# Editing a minibinder against a tetratricopeptide repeat protein

A phenylalanine on one helix of the target is the most distinctive residue of this site, with leucines, other aromatic rings and several charged side chains around it. The target is a tetratricopeptide repeat protein from Bacteroidota, or possibly one domain of it, and the binder is a helical miniprotein of 75 residues.

Target sequence: MTTTSQRLDLLLGILKETPNDSFVIFAIAKEYENIGNQNEAIQYYEKLYQVDPTYVGLYFHWGKIHEEINDSDKAIEIYSMGIEVASLQKDGHAERELRAAKYNCELLQ

Starting binder: SVRDRFRKILRRFMEVRSSSEDRKIDKSFLRIFRLLVRKVERLEEEGSEEAEEEMELIVDLMEMLFENMLDEFRR

Predicted starting complex, target first:
Amino acid sequence: MTTTSQRLDLLLGILKETPNDSFVIFAIAKEYENIGNQNEAIQYYEKLYQVDPTYVGLYFHWGKIHEEINDSDKAIEIYSMGIEVASLQKDGHAERELRAAKYNCELLQ
Amino acid sequence: SVRDRFRKILRRFMEVRSSSEDRKIDKSFLRIFRLLVRKVERLEEEGSEEAEEEMELIVDLMEMLFENMLDEFRR
């Protein structure tokens, strides 16, 4: 049976071969989040933002992890960026989800 | 078995592709997924105990990546 640590090692190895692959960076961030390493997860979400700010899937997860560490102002900023990205791409599903996440975060402030 | 899991995830992937009329599967996911399929296929031909162990790791990763893609796709 494969552990989460083994999956992470394999992903990091793939990233060495494809250093700016948006999906691989995203998967690494989610694996760090899965094992509870929020600091590394945030670093990899930030890396994804630097590499490909048009990766619309980034913003929901990146905003949520900032909510979890009680940084609601940052989360709202991130959701707002994601709404703009989703709108430009005509991604109605992503836009609706990000608007809902932003609204709920603002209510709980 | 790892081979059964591999065939199952390929079937599931083909089902998602055939039902996705208005949404595009992420190109970056497709590239990585295809790379992993080829790697598993080569390991299947090899057939060694080491190849079986590596197949287990890769198929587990494929399952995780596929579920992540589905979560994003269905959202």

All structures and outcomes here were computed, so each change in binding is a prediction rather than a measurement.

At the start, the binder's third helix met target D21, F23 and V24, its fourth helix lay against the target's N-terminal region and F23, and its tail reached toward target F26, F60 and H61. Edits always refer to the binder. Each mutant was built on the current lead, the best design up to that point, and compared with it.

## 1. R23L + E72Y

Binder R23, in the second helix, packed against target H93. Binder E72, in the tail, lay on target F26 and H61, hydrogen-bonded to H61 and formed a salt bridge with K30. The pair of edits was predicted to be harmless but no help, and the starting design stayed. The leucine found no steady partner, while the tyrosine rested on target G57. Apparently the old contacts were dispensable, or the new packing offset their loss.

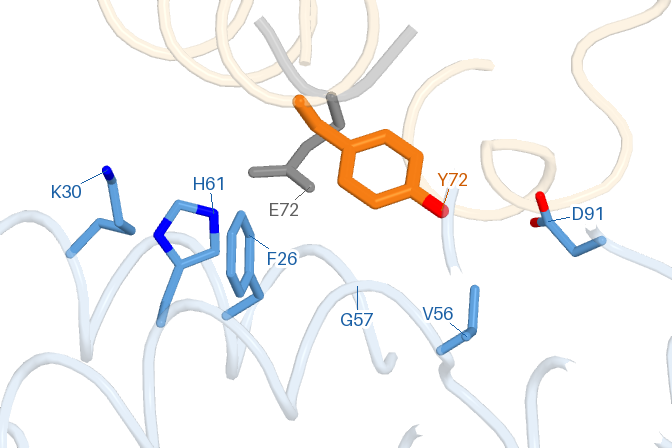
E72Y near target F26, K30, G57 and H61, with the old side chain gray, the new one orange and target residues blue. Dashes in these pictures mark polar contacts in a single prediction; only those that persist from model to model count as bonds in the text.

## 2. R23Q

This edit alone replaced the binder arginine that touched target H93. Predicted binding was about unchanged, and the edit was not kept. Glutamine made no lasting contact with the target, which suggests that the arginine had contributed little.

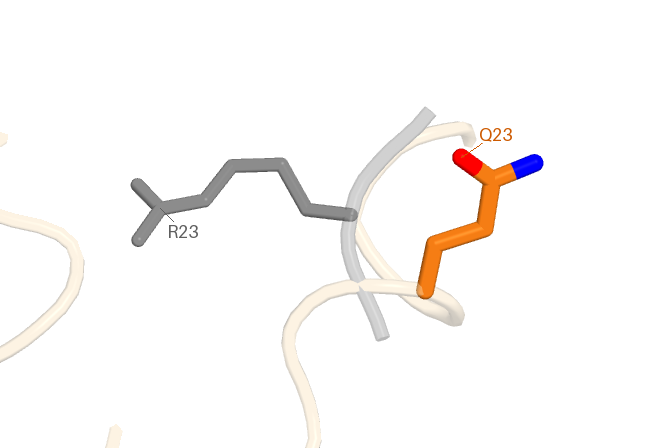
R23Q, with the old binder laid onto the new pose and no target residue near enough to be drawn.

## 3. L61M + R75L

Binder L61, in the fourth helix, sat against target L10 and L11, while the terminal R75 lay on target F60 and paired with E97. Together the edits were expected to reduce affinity, and both were dropped. The mutant could not be placed reliably on the target. A more flexible side chain on the leucine patch or the removal of a salt bridge could each have been responsible.

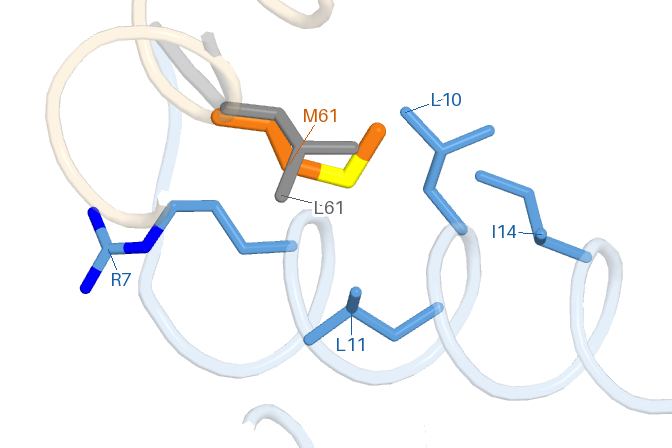
L61M beside target R7, L10, L11 and I14.

## 4. E56Q + L57H + D60M + M64T

These edits ran along the binder's fourth helix. E56 grazed target T2, L57 packed on target T2 and Q6, D60 touched target T2 and formed a salt bridge with R7, and M64 lay against target R7 and E31. The mutant was inferior by the score and was set aside. Its pose was uncertain. Making two greasy positions more polar while removing an ion pair may have disrupted this face, but no single edit can be blamed.

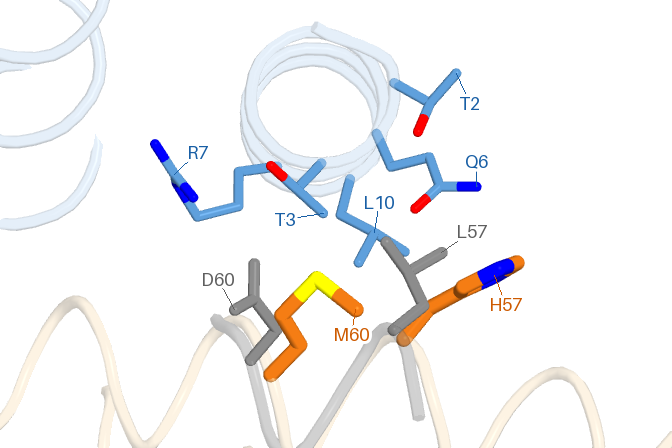
L57H and D60M beside target T2, T3, Q6, R7 and L10.

## 5. R23K + L57F

Binder R23, next to target H93, kept its charge, while binder L57, against target T2 and Q6, became aromatic. This combination was predicted to weaken binding and was discarded. No dependable pose emerged. Since position 23 had tolerated other residues, the bulky ring at 57 is the likelier cause, although it was not tested alone.

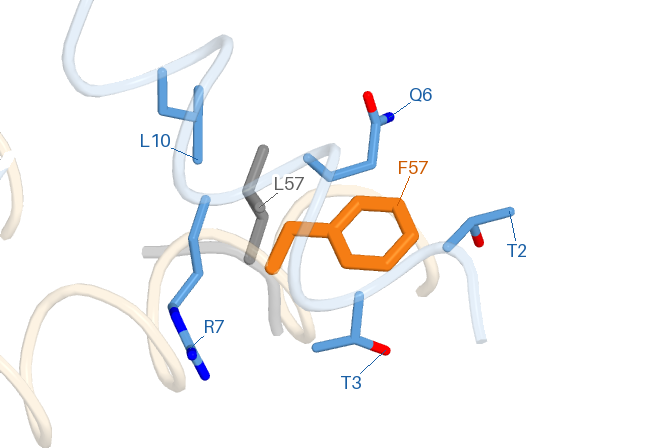
L57F near target T2, Q6, R7 and L10.

## 6. L57M

The binder leucine on target T2 and Q6 became a methionine. By the score the mutant was level with the current lead, which stayed in place. Its placement was doubtful, so this is only weak evidence that a flexible nonpolar chain can stand in for leucine here.

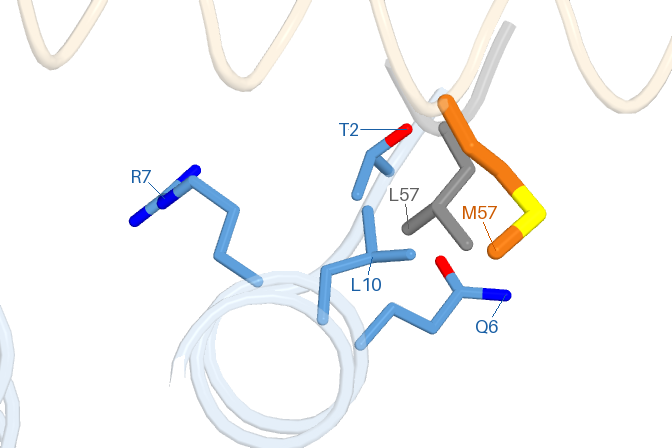
L57M next to target T2, Q6, R7 and L10.

## 7. S28I + F29L + R31N + R75A

In the binder's third helix, S28 hydrogen-bonded to target D21 and the backbone of F23, F29 packed on target F23, and R31 paired with target D21. Binder R75 contacted target F60 and E97. The set was predicted to be harmful and was not adopted. The complex lacked a trustworthy pose. Isoleucine and alanine cannot make side-chain hydrogen bonds, asparagine has no charge and leucine has no ring, so several losses may have added up.

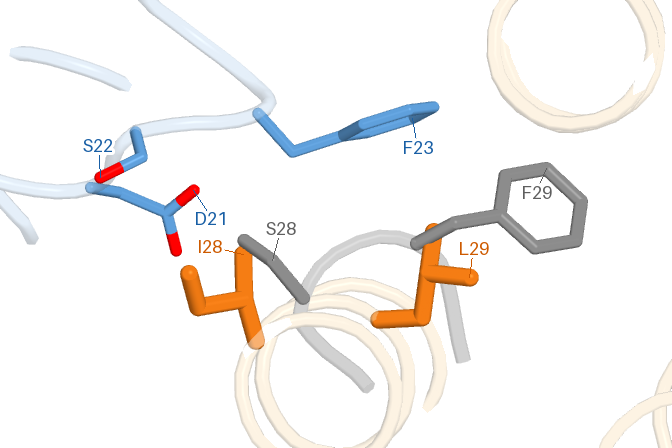
S28I and F29L beside target D21, S22 and F23.

## 8. E72N

This edit removed the charge from the binder glutamate that contacted target F26, K30 and H61. It was expected to leave affinity much as it was, and the starting design remained. Asparagine hydrogen-bonded to target Y55 instead, and binder L57 gained packing on target R7. As in the first mutant, the salt bridge to target K30 seemed replaceable.

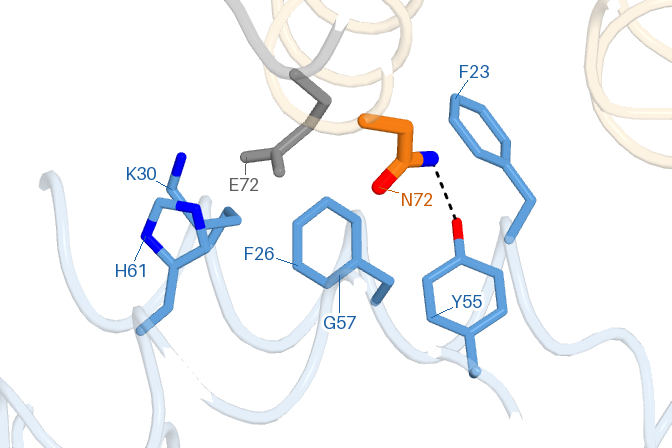
E72N among target F23, F26, K30, Y55, G57 and H61.

## 9. I32L + E72M

Binder I32, in the third helix, lay against target D21 and V24, and binder E72 against target F26, K30 and H61. The two edits were predicted to strengthen binding, and this mutant became the current lead.

L32 now packed on target I14 and F23, and M72 spread across target F23, F26, Y55 and G57. Binder D26, L57 and N68 gained packing on target Y55, R7 and K30 respectively, while binder M64 left target R7. Methionine plausibly suited the aromatic surface better than a carboxylate, and leucine reached more nonpolar partners, but the credit belongs to the pair.

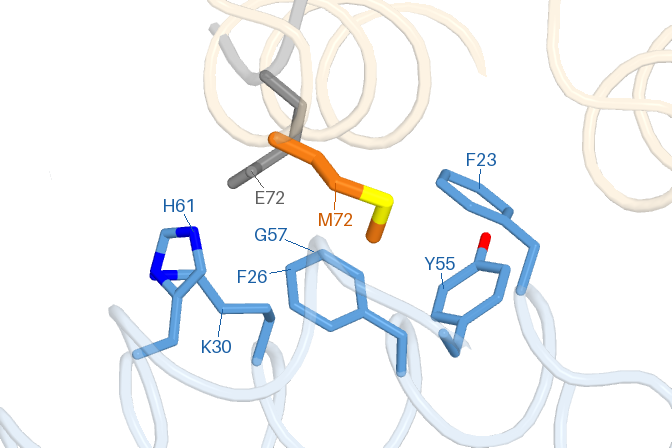
E72M among target F23, F26, K30, Y55, G57 and H61.

## 10. D60S

In the current lead, binder D60 only brushed target T3 and R7. Serine there made no clear difference to predicted binding and was not retained. It hydrogen-bonded to target R7, while binder S28 lost its bond to the target F23 backbone. The gain and loss may have cancelled.

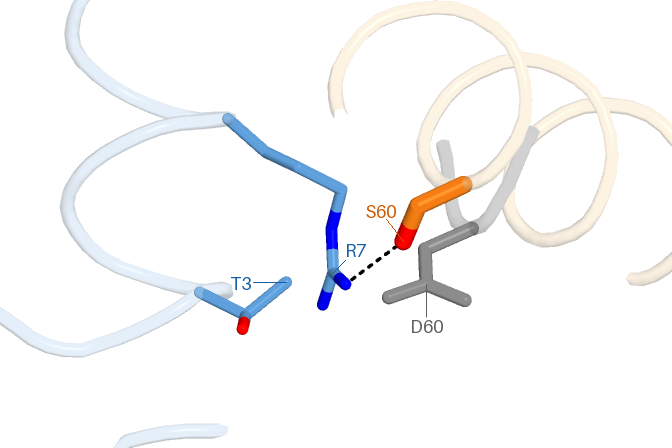
D60S with target T3 and R7.

## 11. F29L + L32I + L65F + R75M

Binder F29, L32 and L65 all touched target F23, with L32 also on target I14, and binder R75 now rested on target H93. The edits were expected to lower affinity, so none was carried forward. The model gave no secure arrangement of the two chains. Reshaping so much of the surface around target F23 may have spoiled the fit, even though those side chains stayed hydrophobic.

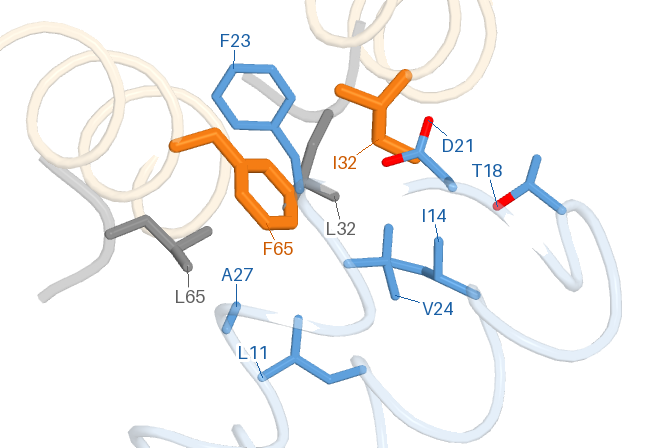
L32I and L65F near target I14, F23, V24 and A27.

## 12. F29L

Here the binder phenylalanine facing target F23 was changed by itself. Leucine was predicted to be harmful, and F29 stayed. The pose was again unreliable, so the reason is an inference: a broad aromatic ring probably covers target F23 better than a smaller aliphatic group. This edit could also account for part of the losses in mutants 7 and 11.

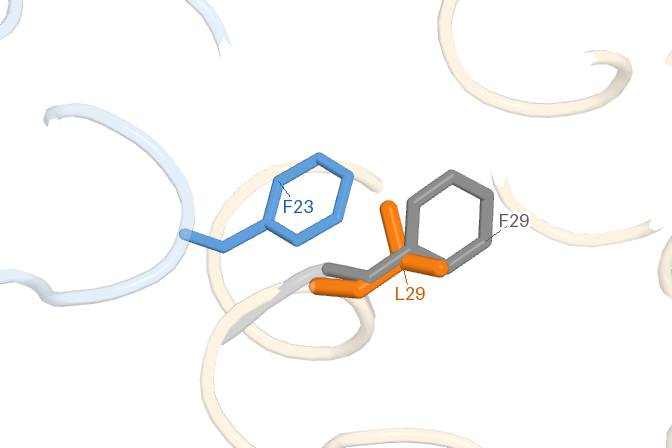
F29L against target F23.

## 13. L65A

Binder L65, in the fourth helix, also packed on target F23, and this edit cut it back to a methyl group. The mutant was far superior by the score and took over as the current lead.

Alanine still touched target F23. Binder N68 now reached that ring too, as M72 left it, and binder M64 regained target R7. Binder S28 exchanged its hydrogen bond to target D21 for one to Y55. Leucine had probably crowded the ring, and a smaller residue let the helix settle more comfortably. A side chain can touch the target and still be too large.

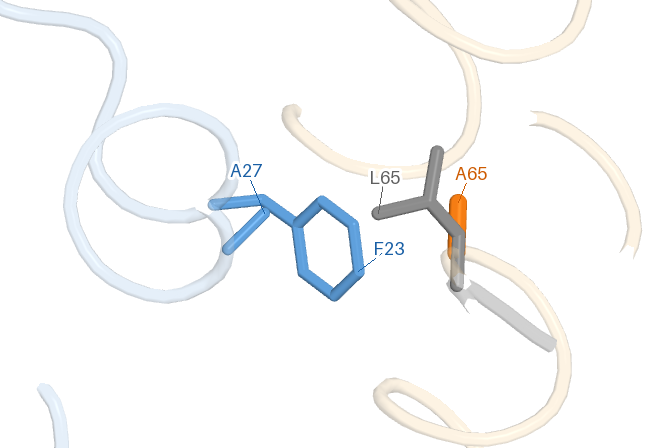
L65A beside target F23 and A27.

## 14. F29I + R31Y + L32M + M72I

Binder F29 lay on target F23, R31 paired with target D21, L32 covered target I14, F23 and V24, and M72 touched target F26, Y55 and G57. A large drop in affinity was predicted, and the current lead was unchanged. There was no credible pose to inspect. Losing the ring at 29 fits the earlier result, though the missing salt bridge and the other shape changes may have contributed.

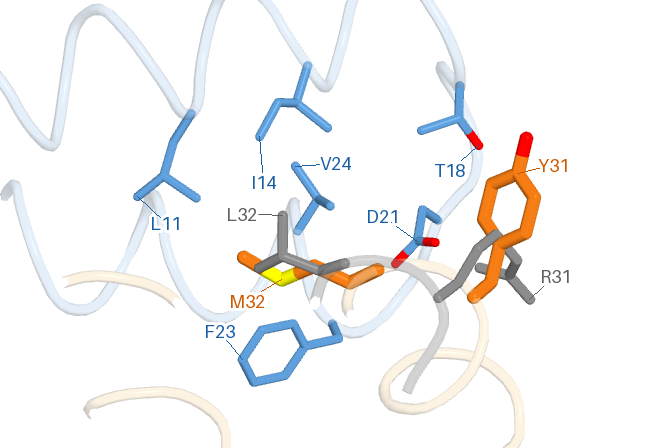
L32M and R31Y near target I14, D21, F23 and V24.

## 15. F29V + L61W

The binder phenylalanine on target F23 shrank, while binder L61, against target R7, L10 and L11, grew. This mutant was far inferior by the score and was rejected. Its position on the target was unresolved. Valine probably covered too little of the ring, and tryptophan may have overfilled the leucine patch, but their effects cannot be separated.

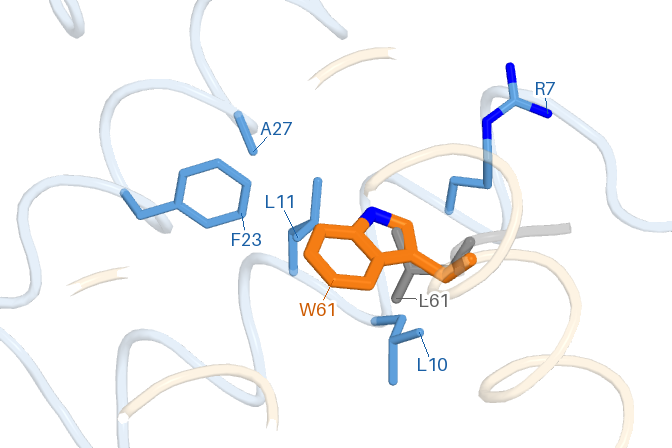
L61W amid target R7, L10, L11, F23 and A27.

## 16. M69D

Binder M69, late in the fourth helix, packed on target F23. Aspartate was predicted to weaken binding sharply and was not kept. No convincing complex was modelled. A short, charged side chain would give up nonpolar contact and be costly to bury against a phenyl ring, and aspartate is also a poor helix former.

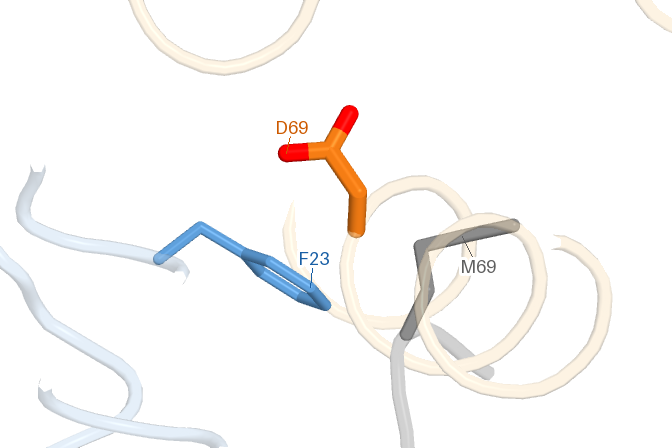
M69D next to target F23.

## 17. M64V

Binder M64, in the fourth helix, lay along target R7. The change to valine was expected to enhance affinity, and it entered the current lead. Valine kept the contact with target R7, while binder N68 lost its packing on target F23 and F26. A compact side chain may fit here with less loss of flexibility, but the contacts alone do not explain the gain.

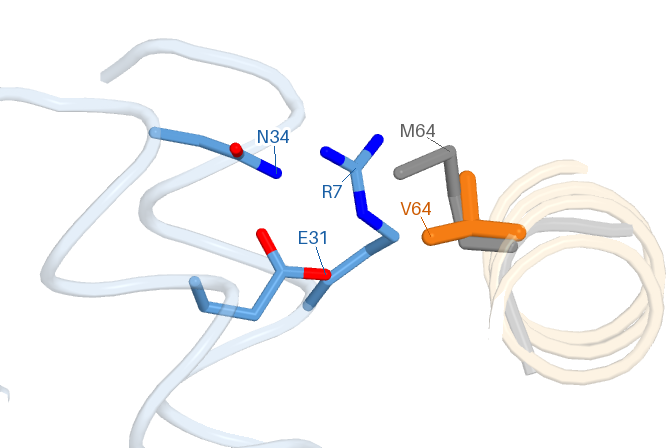
M64V near target R7, E31 and N34.

## 18. D60S

This edit returned in a different setting, with binder D60 now packed on target T3 and forming a salt bridge with R7. It was predicted to be harmless, without benefit, and aspartate stayed. Serine again hydrogen-bonded to target R7, suggesting that a neutral polar partner served the arginine about as well as a charged one.

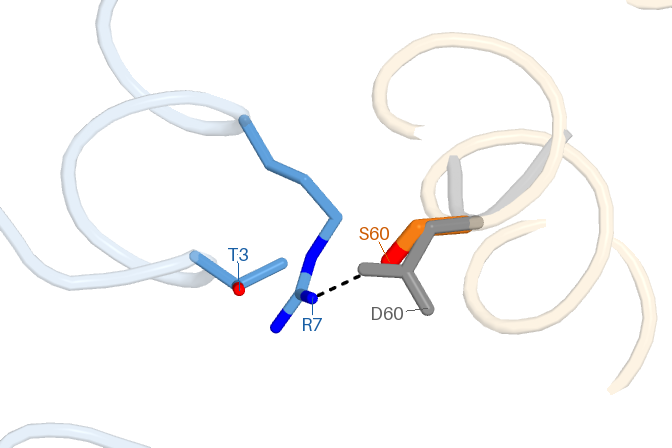
D60S alongside target T3 and R7.

## 19. V16A + I25L + N68L + M69I

Binder V16, in the first helix, and I25, in a loop, had no steady target contacts. In the binder's fourth helix, N68 touched target K30 and M69 touched target F23. The combination was predicted to be helpful, and all four edits were kept.

A16 and L25 still made no steady contact. L68 packed on target F23, F26, A27 and K30, and I69 stayed on target F23. In the binder's tail, F73 gained target G57 and F60, the M72 backbone hydrogen-bonded to target H61, and R75 lost a backbone hydrogen bond to target H93. Leucine filling a largely nonpolar patch is an attractive explanation, but no mutant isolated it.

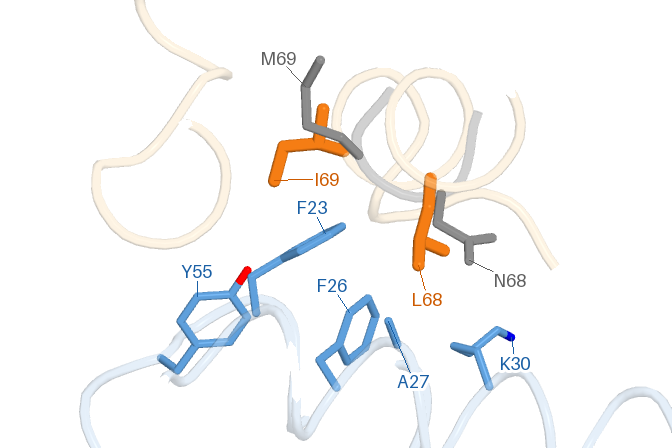
N68L and M69I beside target F23, F26, A27, K30 and Y55.

## What this target wants from a binder

The best design overall carried V16A + I25L + I32L + M64V + L65A + N68L + M69I + E72M. It was far superior to the start by the score, and its interface was predicted with confidence.

Final binder: SVRDRFRKILRRFMEARSSSEDRKLDKSFLRLFRLLVRKVERLEEEGSEEAEEEMELIVDLMEVAFELILDMFRR

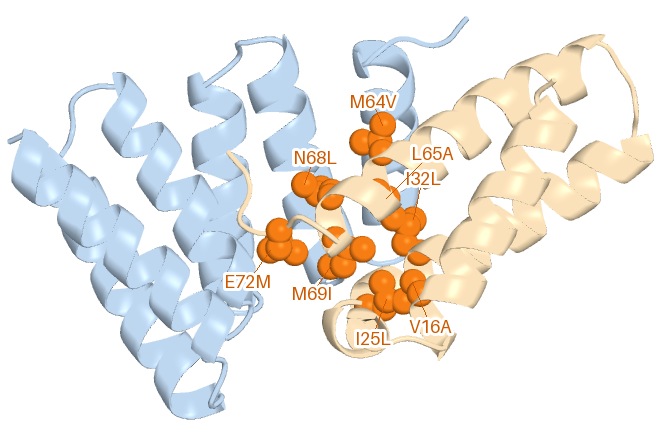
The whole final complex, with the target pale blue, the binder pale orange and side chains that differ from the start as orange spheres.

The predictions favor a closely fitted nonpolar cradle around target F23. On the binder, that meant an aromatic ring at 29, a small residue at 65, and aliphatic side chains at 32, 68 and 69. Single edits support F29 and A65, whereas L32, L68 and I69 arrived with other changes.

To one side, the favored binder laid L57, L61 and a compact V64 along the target helix bearing R7, L10 and L11. To the other, its M72 and F73 covered target F26, Y55, G57 and F60. Polar contacts completed the interface: binder D26 with target Y55, S28 with the target F23 backbone, R31 with target D21, and D60 with target R7. Binder positions 23 and 60 tolerated substitution, and the original charge at 72 was not needed.

The predictions argue against replacing the binder's ring at 29 with an aliphatic group, crowding position 65, or putting an acidic residue at 69. Less firmly, because the edits came in combinations, they discourage large aromatic side chains at binder positions 57 and 61.